User: The target is a transcriptional regulator from Streptomyces, and the binder is an antibody Fv.

Target sequence: MLATRLSAMLPGVATVRVTLRDPRMGWPRIDASAHDEHGKRVRVSHAQSQVAARWIIRAHPEAGWQQSRAFNLRTAELDADGGR

Starting Fv: VH: QVQLVQSGAEVKKPGASVKVSCKASGYIDPDDDLHWVRQAPGQGLEWMGTIHPGYGSTNYAQKFQGRVSMTRDTSTSTVYMELSSLRYEDTAVYYCARERLSLLEVLFFGGLDDEDYWGQGTLVTVSS VL: QSVLTQPASVSGSPGQSITISCTGTSSDVVNFDYVSWYQQHPGKAPKLMIYEASNRPSGVSSRFSGSKSGNTASLTISGLQAEDEADYYCFSESNVLTYVFGGGTKLTVL

Computed backbone of the complex, before any changes:
């Protein structure tokens, strides 16, 4: 399960927020951040954040990744907050 | 030991459709993408698309958009690839393959299987 | 047409080292951090030899190594043996969620 794998890789993380940026002149960049259950930023390695974000994007290819989206590790649900 | 077992060879006429199955004979992680890849006789490998077995979400190569459909049946650990409006140039061996684990996944999960798995291939011949 | 270019063929003698290149048309199309290399013998399914540019799966000989520089990935086979005669394909993401194979390289061991 995606959420189970992410929780094991990212201890203390409740959500991962992902945005796919198009830098026009390089490989498309994945902006990813991890947050605890209180919404506080949790530091994770660059490699961990990229693997996590890639897994989330690949599990939800039809989501609009030009917008910031949050994946909840406890509920395994992708936030559909299309305005952030 | 995980094996990917594909349905048998098929002969189809131009304009028909073909549906190839790929069944996991052991545990397959529903979060591991499955790829469909084809190879025409004497030619190279061509990526067709992926399916995520757990969510059923798909990604297709641009070339096959509108002609390919990938689905799954989680109760039988089986994925399907259907190619419609067949042409002579669709004659090929069609493979399903499990996505390999990333280095981080291998290191984190400690000695988990880091090999890829390929089905045996399904020959589809388009002939009048 | 493939965005990953490989030489159509390479050859070497037993015991030599050879290198197969895989070059993208632009680094903003292909993520070379995720290049894989596959070996395929006639009539067989492909076998993964290298993943993430330079990592070997369990059971792959240390004679196989991978590297990347700029928009080029390379597969090097040292101590060339007869069983290394096969077709070799690079494979990578061409965009997030899409993938592409190189055109393939036939390795002949003379």
């Amino acid at each position: 399960m995606l959420a189970t794998r992410l929780s094991a890789m990212l201890p203390g993380v409740a959500t991962v927020r992902v945005t796919l940026r198009d830098p026009r002149m390089g490989w498309p960049r994945i902006d990813a951040s991890a947050h605890d259950e209180h919404g506080k930023r949790v530091r994770v390695s660059h490699a961990q954040s990229q693997v996590a974000a890639r897994w989330i994007i690949r599990a939800h290819p039809e989501a609009g990744w030009q917008q910031s989206r949050a994946f909840n590790l406890r509920t395994a649900e992708l936030d559909a907050d299309g305005g952030r | 030991q995980v094996q990917l077992v594909q349905s048998g060879a098929e002969v189809k006429k131009p304009g028909a459709s073909v549906k190839v199955s790929c069944k996991a004979s052991g545990y397959i992680d529903p979060d591991d993408d499955l790829h469909w890849v084809r190879q025409a006789p004497g030619q190279g490998l061509e990526w067709m698309g992926t399916i995520h077995p757990g969510y059923g979400s798909t990604n297709y190569a641009q070339k096959f958009q509108g002609r390919v459909s990938m689905t799954r049946d989680t109760s039988t650990s089986t994925v399907y690839m259907e190619l419609s409006s067949l042409r002579y140039e669709d004659t090929a061996v069609y493979y399903c393959a499990r996505e390999r684990l990333s280095l981080l996944e291998v290191l984190f999960f400690g000695g988990l299987d880091d090999e890829d798995y390929w089905g045996q291939g399904t020959l589809v011949t388009v002939s009048s | 047409q493939s965005v990953l270019t490989q030489p159509a063929s390479v050859s070497g003698s037993p015991g030599q080292s050879i290198t197969i290149s895989c070059t993208g048309t632009s680094s903003d199309v292909v993520n070379f951090d995720y290049v894989s290399w596959y070996q395929q013998h006639p009539g067989k399914a492909p076998k993964l030899m290298i993943y993430e540019a330079s990592n070997r799966p369990s059971g792959v000989s240390s004679r196989f190594s991978g590297s990347k520089s700029g928009n080029t990935a390379s597969l090097t086979i040292s101590g060339l043996q007869a069983e290394d005669e096969a077709d070799y394909y690079c494979f990578s993401e061409s965009n997030v969620l899409t993938y592409v194979f190189g055109g393939g390289t036939k390795l002949t061991v003379l």

Where is the site?

Reply: It is a mostly helical surface where target R5, R54 and R58 lie among nonpolar residues such as M9, W27, V51 and W55. Numbering runs sequentially along each chain. The structures are computed rather than measured, as is every verdict on whether a mutation strengthens, weakens or maintains binding.

User: What happens with heavy-chain S57T and F108L plus light-chain L97I?

Reply: This mutant is predicted to bind worse than the start, which remains the current lead. Originally, heavy-chain S57 rests against target P61, heavy-chain F108 against target A8 and M9, and light-chain L97 against target I57, R58 and P61. The mutant cannot be placed reliably, so the cause is unclear.

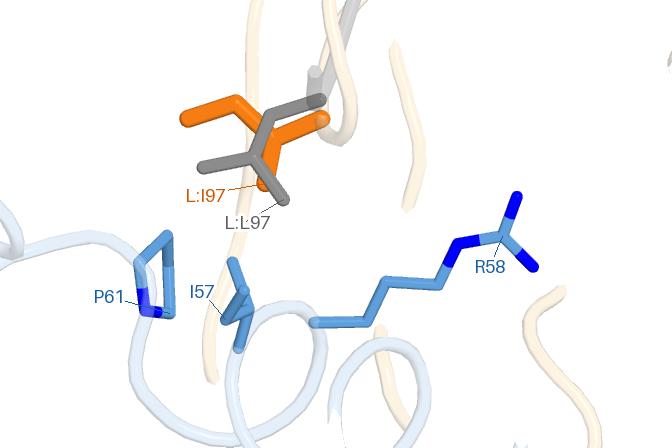
Light-chain L97I, with the old side chain gray, the new one orange and target I57, R58 and P61 blue. Each close-up shows one of several predicted models, with close polar atoms joined by dashes; a bond that most other predictions lack is treated as absent in the text.

User: How about heavy-chain N59T and S102R?

Reply: They bring a large predicted gain and are carried forward. Heavy-chain position 59 grazes target P61 either way. Heavy-chain S102 only brushes target V51, whereas the arginine lies against target R54 despite their shared charge. Heavy-chain E105 gains a salt bridge to target R54, perhaps offsetting the repulsion, and heavy-chain D31 and L101 now meet target W55. Some contacts disappear, including the bridge from heavy-chain E99 to target R58. Neither mutation can be credited alone.

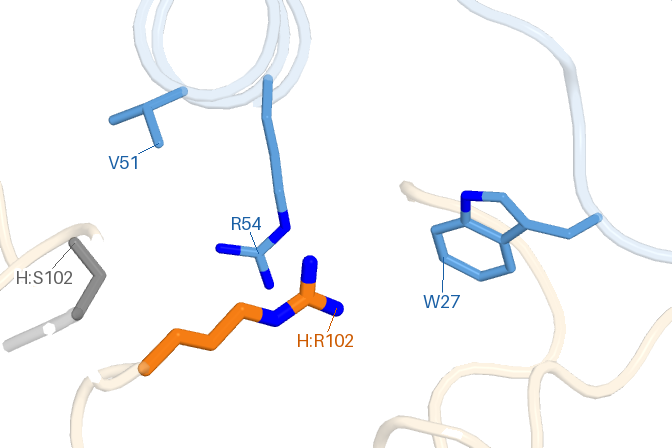
Heavy-chain S102R beside target W27, V51 and R54.

User: And light-chain V30Y with Y99E?

Reply: The pair is computed to be strongly unfavorable relative to the current lead. Light-chain V30 has no stable contact, but light-chain Y99 hydrogen-bonds to target R58 in the starting complex. Glutamate suits arginine in charge yet may be too short here; no dependable structure settles this.

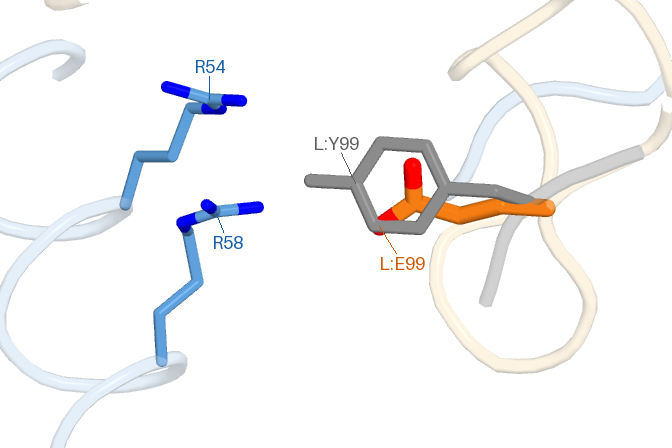
Light-chain Y99E, overlaid on the earlier pose, with target R54 and R58.

User: What do heavy-chain T58M and light-chain L97Y do?

Reply: They give a large predicted loss. Heavy-chain T58 only skims target P61 and E62, while light-chain L97 nestles against target I57 and P61. Tyrosine may be too bulky there, though the mutant's placement is uncertain.

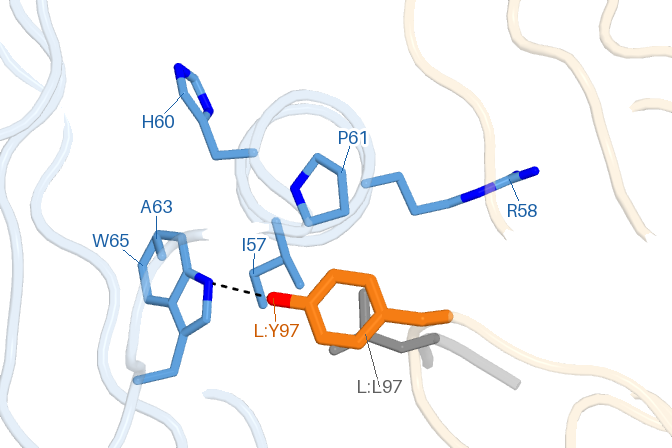
Light-chain L97Y among target I57, R58, H60 and P61.

User: What about heavy-chain F109A with light-chain V29N?

Reply: This mutant is predicted to bind far worse. Heavy-chain F109 spans target R5, L6, M9, V51 and W55, whereas light-chain V29 hardly reaches target W27. Alanine would plausibly leave the ring's largely nonpolar patch uncovered, but no trustworthy complex emerges to show it.

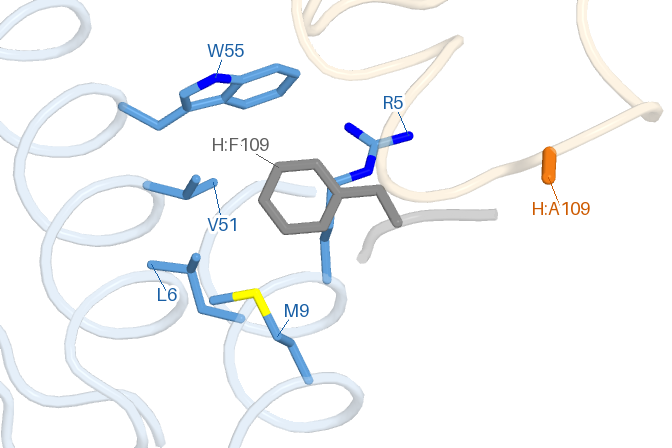
Heavy-chain F109A, overlaid on the earlier pose, with target R5, L6, M9, V51 and W55.

User: How do light-chain D28E and E93Q fare?

Reply: Together they are computed to be very unfavorable. Light-chain D28 touches target M25 and shares a backbone hydrogen bond with W27. Light-chain E93 lies against target W27 and forms salt bridges with R54 and R58, which neutral glutamine cannot do. That may matter, although the new geometry is unresolved.

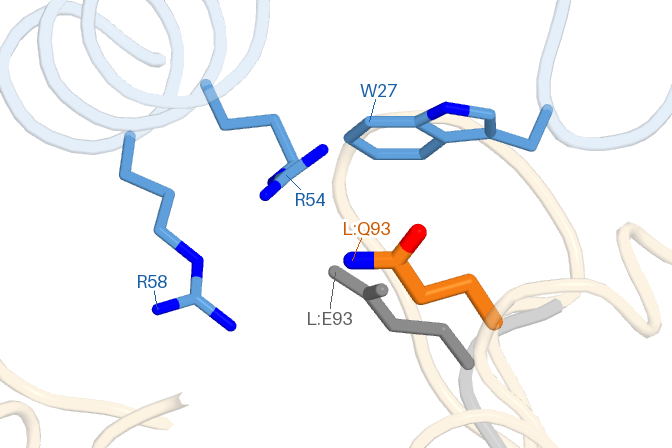
Light-chain E93Q near target W27, R54 and R58.

User: And heavy-chain Y55I and E105L with light-chain V96D?

Reply: The predicted loss is large. Heavy-chain Y55 covers target L2, A59 and H60; heavy-chain E105 pairs with target R54 and hydrogen-bonds to W55; light-chain V96 meets target L20 and I57. Losing a ring, losing a salt bridge or putting charge against nonpolar residues could each hurt, and the mutant has no reliable pose to distinguish them.

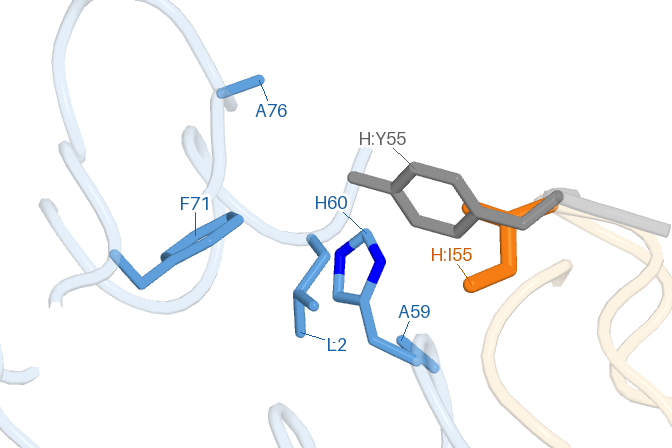
Heavy-chain Y55I, overlaid on the earlier pose, with target L2, A59, H60, F71 and A76.

User: What comes of heavy-chain D33N, S57G and F108L?

Reply: This mutant is predicted to bind better and becomes the current lead. Each position actually gives something up: heavy-chain N33 loses the salt bridge to target R58, heavy-chain G57 the hydrogen bond to target A59, and heavy-chain L108 the contact with target Q48, while keeping M9, A47 and V51.

Elsewhere, heavy-chain D31 gains a backbone hydrogen bond to target R58, and heavy-chain Y55 reaches target F71 and bonds to the A76 backbone. Smaller side chains may let neighbors settle in. F108L also appears in an earlier predicted loss, so its own effect is unknown.

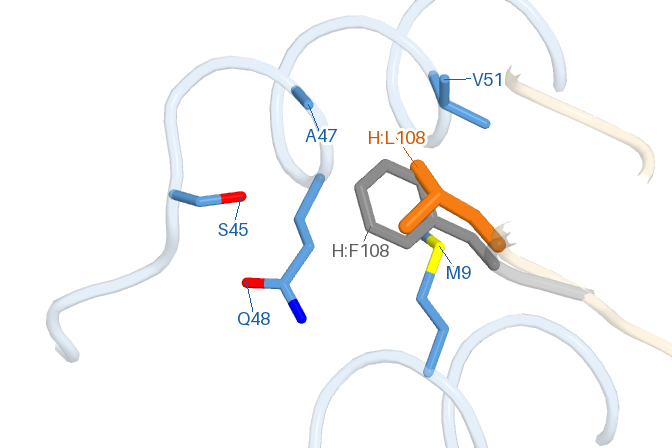
Heavy-chain F108L with target M9, A47, Q48 and V51.

User: What about heavy-chain G57T and R100P?

Reply: They are computed to be highly unfavorable. Unlike glycine, heavy-chain T57 bonds to the target A59 backbone and presses on P61. However, heavy-chain Y55, T58 and L101 lose contacts with target F71, E62 and W55, respectively. Heavy-chain position 100 has no lasting contact either way, though proline might distort its loop.

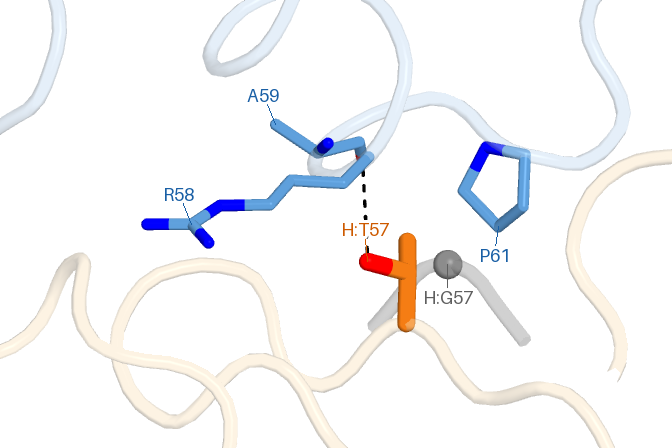
Heavy-chain G57T beside target R58, A59 and P61.

User: And heavy-chain D31M and N33M with light-chain E93G?

Reply: Binding is predicted to be much worse. Heavy-chain M31 touches target R5 and W55 but lacks the aspartate's salt bridge to R5 and hydrogen bonds to L2 and R58. Heavy-chain M33 gains contact with target R58, while light-chain G93 nearly lets go of target W27. Nonpolar contact seems a poor substitute for that polar network.

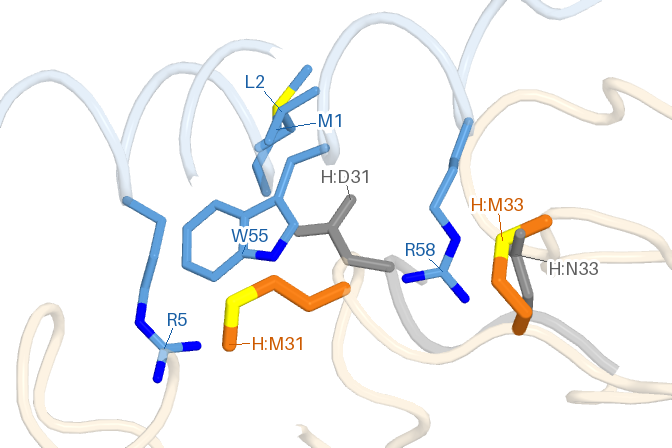
Heavy-chain D31M and N33M with target L2, R5, W55 and R58.

User: How does heavy-chain Y55H do with light-chain D28S and V96M?

Reply: A large loss is predicted. Heavy-chain H55 trades tyrosine's broad contacts for a hydrogen bond to the target A59 backbone. Light-chain S28 leaves target M25, and light-chain position 96 moves from target L20 and P28 to W27, I30 and I57. The Fv shifts, and heavy-chain D31 loses its bridge to target R5, suggesting wider disruption.

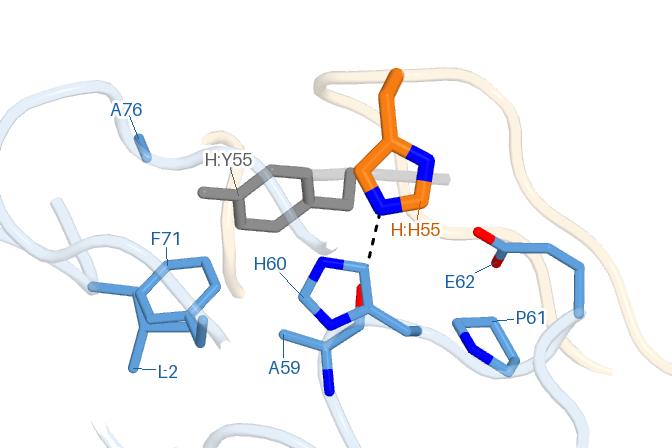
Heavy-chain Y55H among target L2, A59, H60, F71 and A76.

User: What if heavy-chain G57T accompanies R102S?

Reply: That mutant is predicted to bind far worse. Heavy-chain T57 again bonds to target A59, but heavy-chain S102 abandons target R54. Heavy-chain D32 takes over the bridge to target R5 from heavy-chain D31, which also loses target W55 and R58. This fits a useful role for the arginine without isolating it.

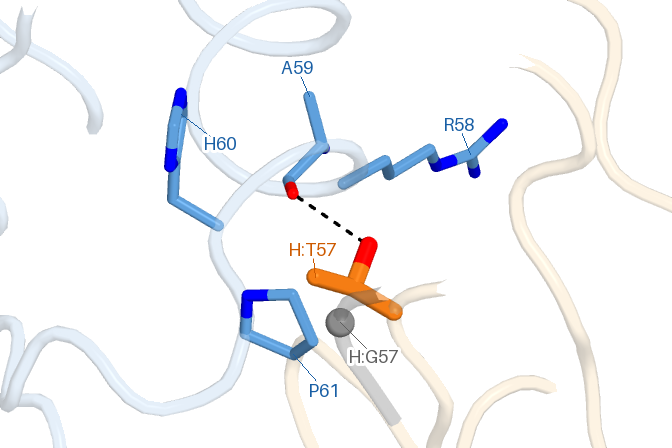
Heavy-chain G57T near target R58, A59, H60 and P61.

User: And heavy-chain N33Y and E99Y with light-chain D28Y?

Reply: They are computed to be unfavorable. Heavy-chain Y33 adds hydrogen bonds to the target backbone at W55, R58 and A59. But heavy-chain Y99 forfeits the salt bridge to target R58, light-chain Y28 leaves target M25, and heavy-chain Y55 loses target F71 and A76. The new bonds apparently do not compensate.

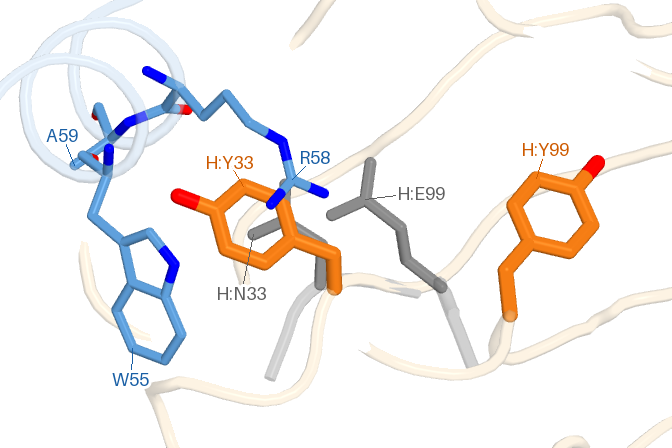
Heavy-chain N33Y and E99Y with target W55, R58 and A59.

User: What do heavy-chain R102G and light-chain D28E give?

Reply: They give a steep predicted loss. Heavy-chain G102 no longer reaches target R54, nor does light-chain E28 hold target M25, despite keeping its charge. Light-chain Y34 picks up contact with target R54, seemingly too little to make up for them.

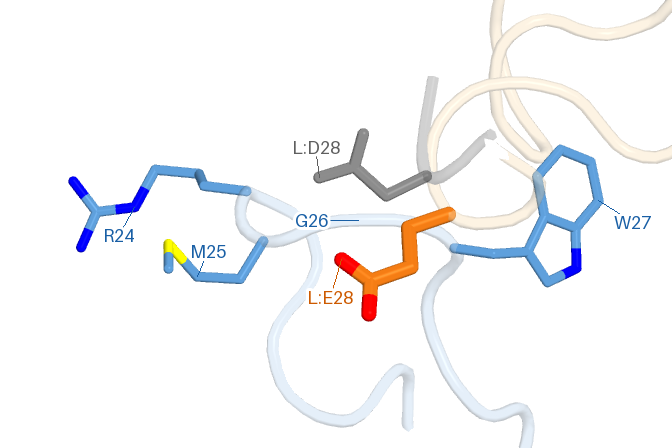
Light-chain D28E beside target R24, M25, G26 and W27.

User: How about heavy-chain L108Q and light-chain V30L?

Reply: The combination is computed to be strongly unfavorable. Heavy-chain Q108 leaves target M9, A47 and V51, and light-chain L30 loses a faint contact with target W27. The Fv repositions, bringing heavy-chain R100 near the like-charged target R5. Polar glutamine probably suits leucine's nonpolar patch poorly.

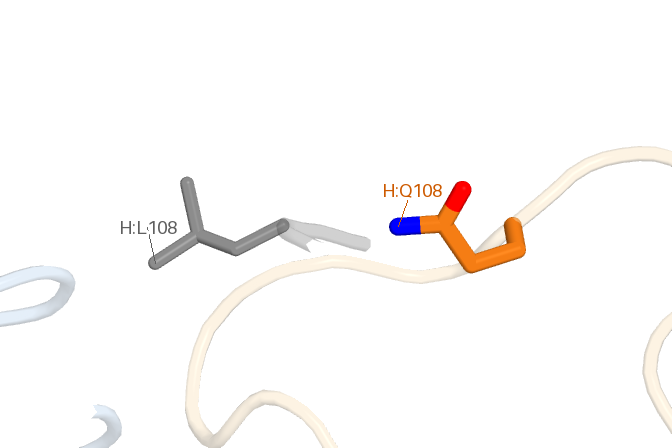
Heavy-chain L108Q, with the old binder overlaid on the new pose.

User: Which design is best overall?

Reply: The current lead, carrying heavy-chain D33N, S57G, N59T, S102R and F108L, is predicted to bind far better than the start, with a confidently modelled interface.

Its sequence: VH: QVQLVQSGAEVKKPGASVKVSCKASGYIDPDDNLHWVRQAPGQGLEWMGTIHPGYGGTTYAQKFQGRVSMTRDTSTSTVYMELSSLRYEDTAVYYCARERLRLLEVLLFGGLDDEDYWGQGTLVTVSS VL: QSVLTQPASVSGSPGQSITISCTGTSSDVVNFDYVSWYQQHPGKAPKLMIYEASNRPSGVSSRFSGSKSGNTASLTISGLQAEDEADYYCFSESNVLTYVFGGGTKLTVL

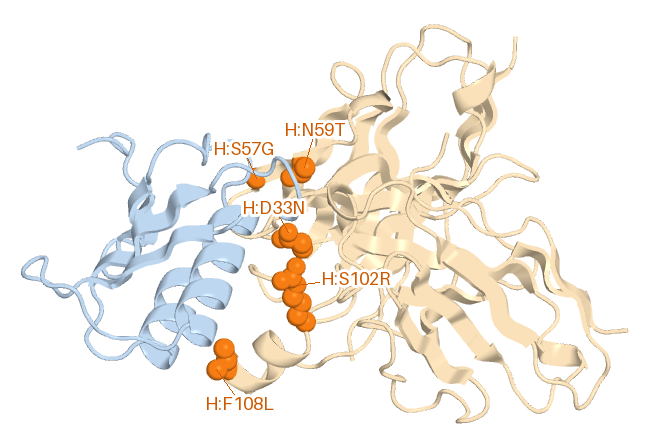
The whole complex, with the target pale blue, the binder pale orange and side chains that differ from the start as orange spheres.

User: What does this target want from a binder?

Reply: The predictions favor acids facing its arginines: heavy-chain D29 and D31 at target R5, heavy-chain E105 at target R54, and heavy-chain E99 at target R58. Charge is not everything, since heavy-chain R102 also fits against target R54.

They also favor aromatic rings at heavy-chain Y55 and F109, nonpolar side chains at heavy-chain L108 and light-chain V96 and L97, and light-chain D28 and E93 along the target's M25 to W27 loop.

They argue against shrinking those rings or heavy-chain R102, removing those acids, putting polar groups on nonpolar patches, or using threonine at heavy-chain position 57. Because every mutant combines mutations, each single-position preference remains an inference.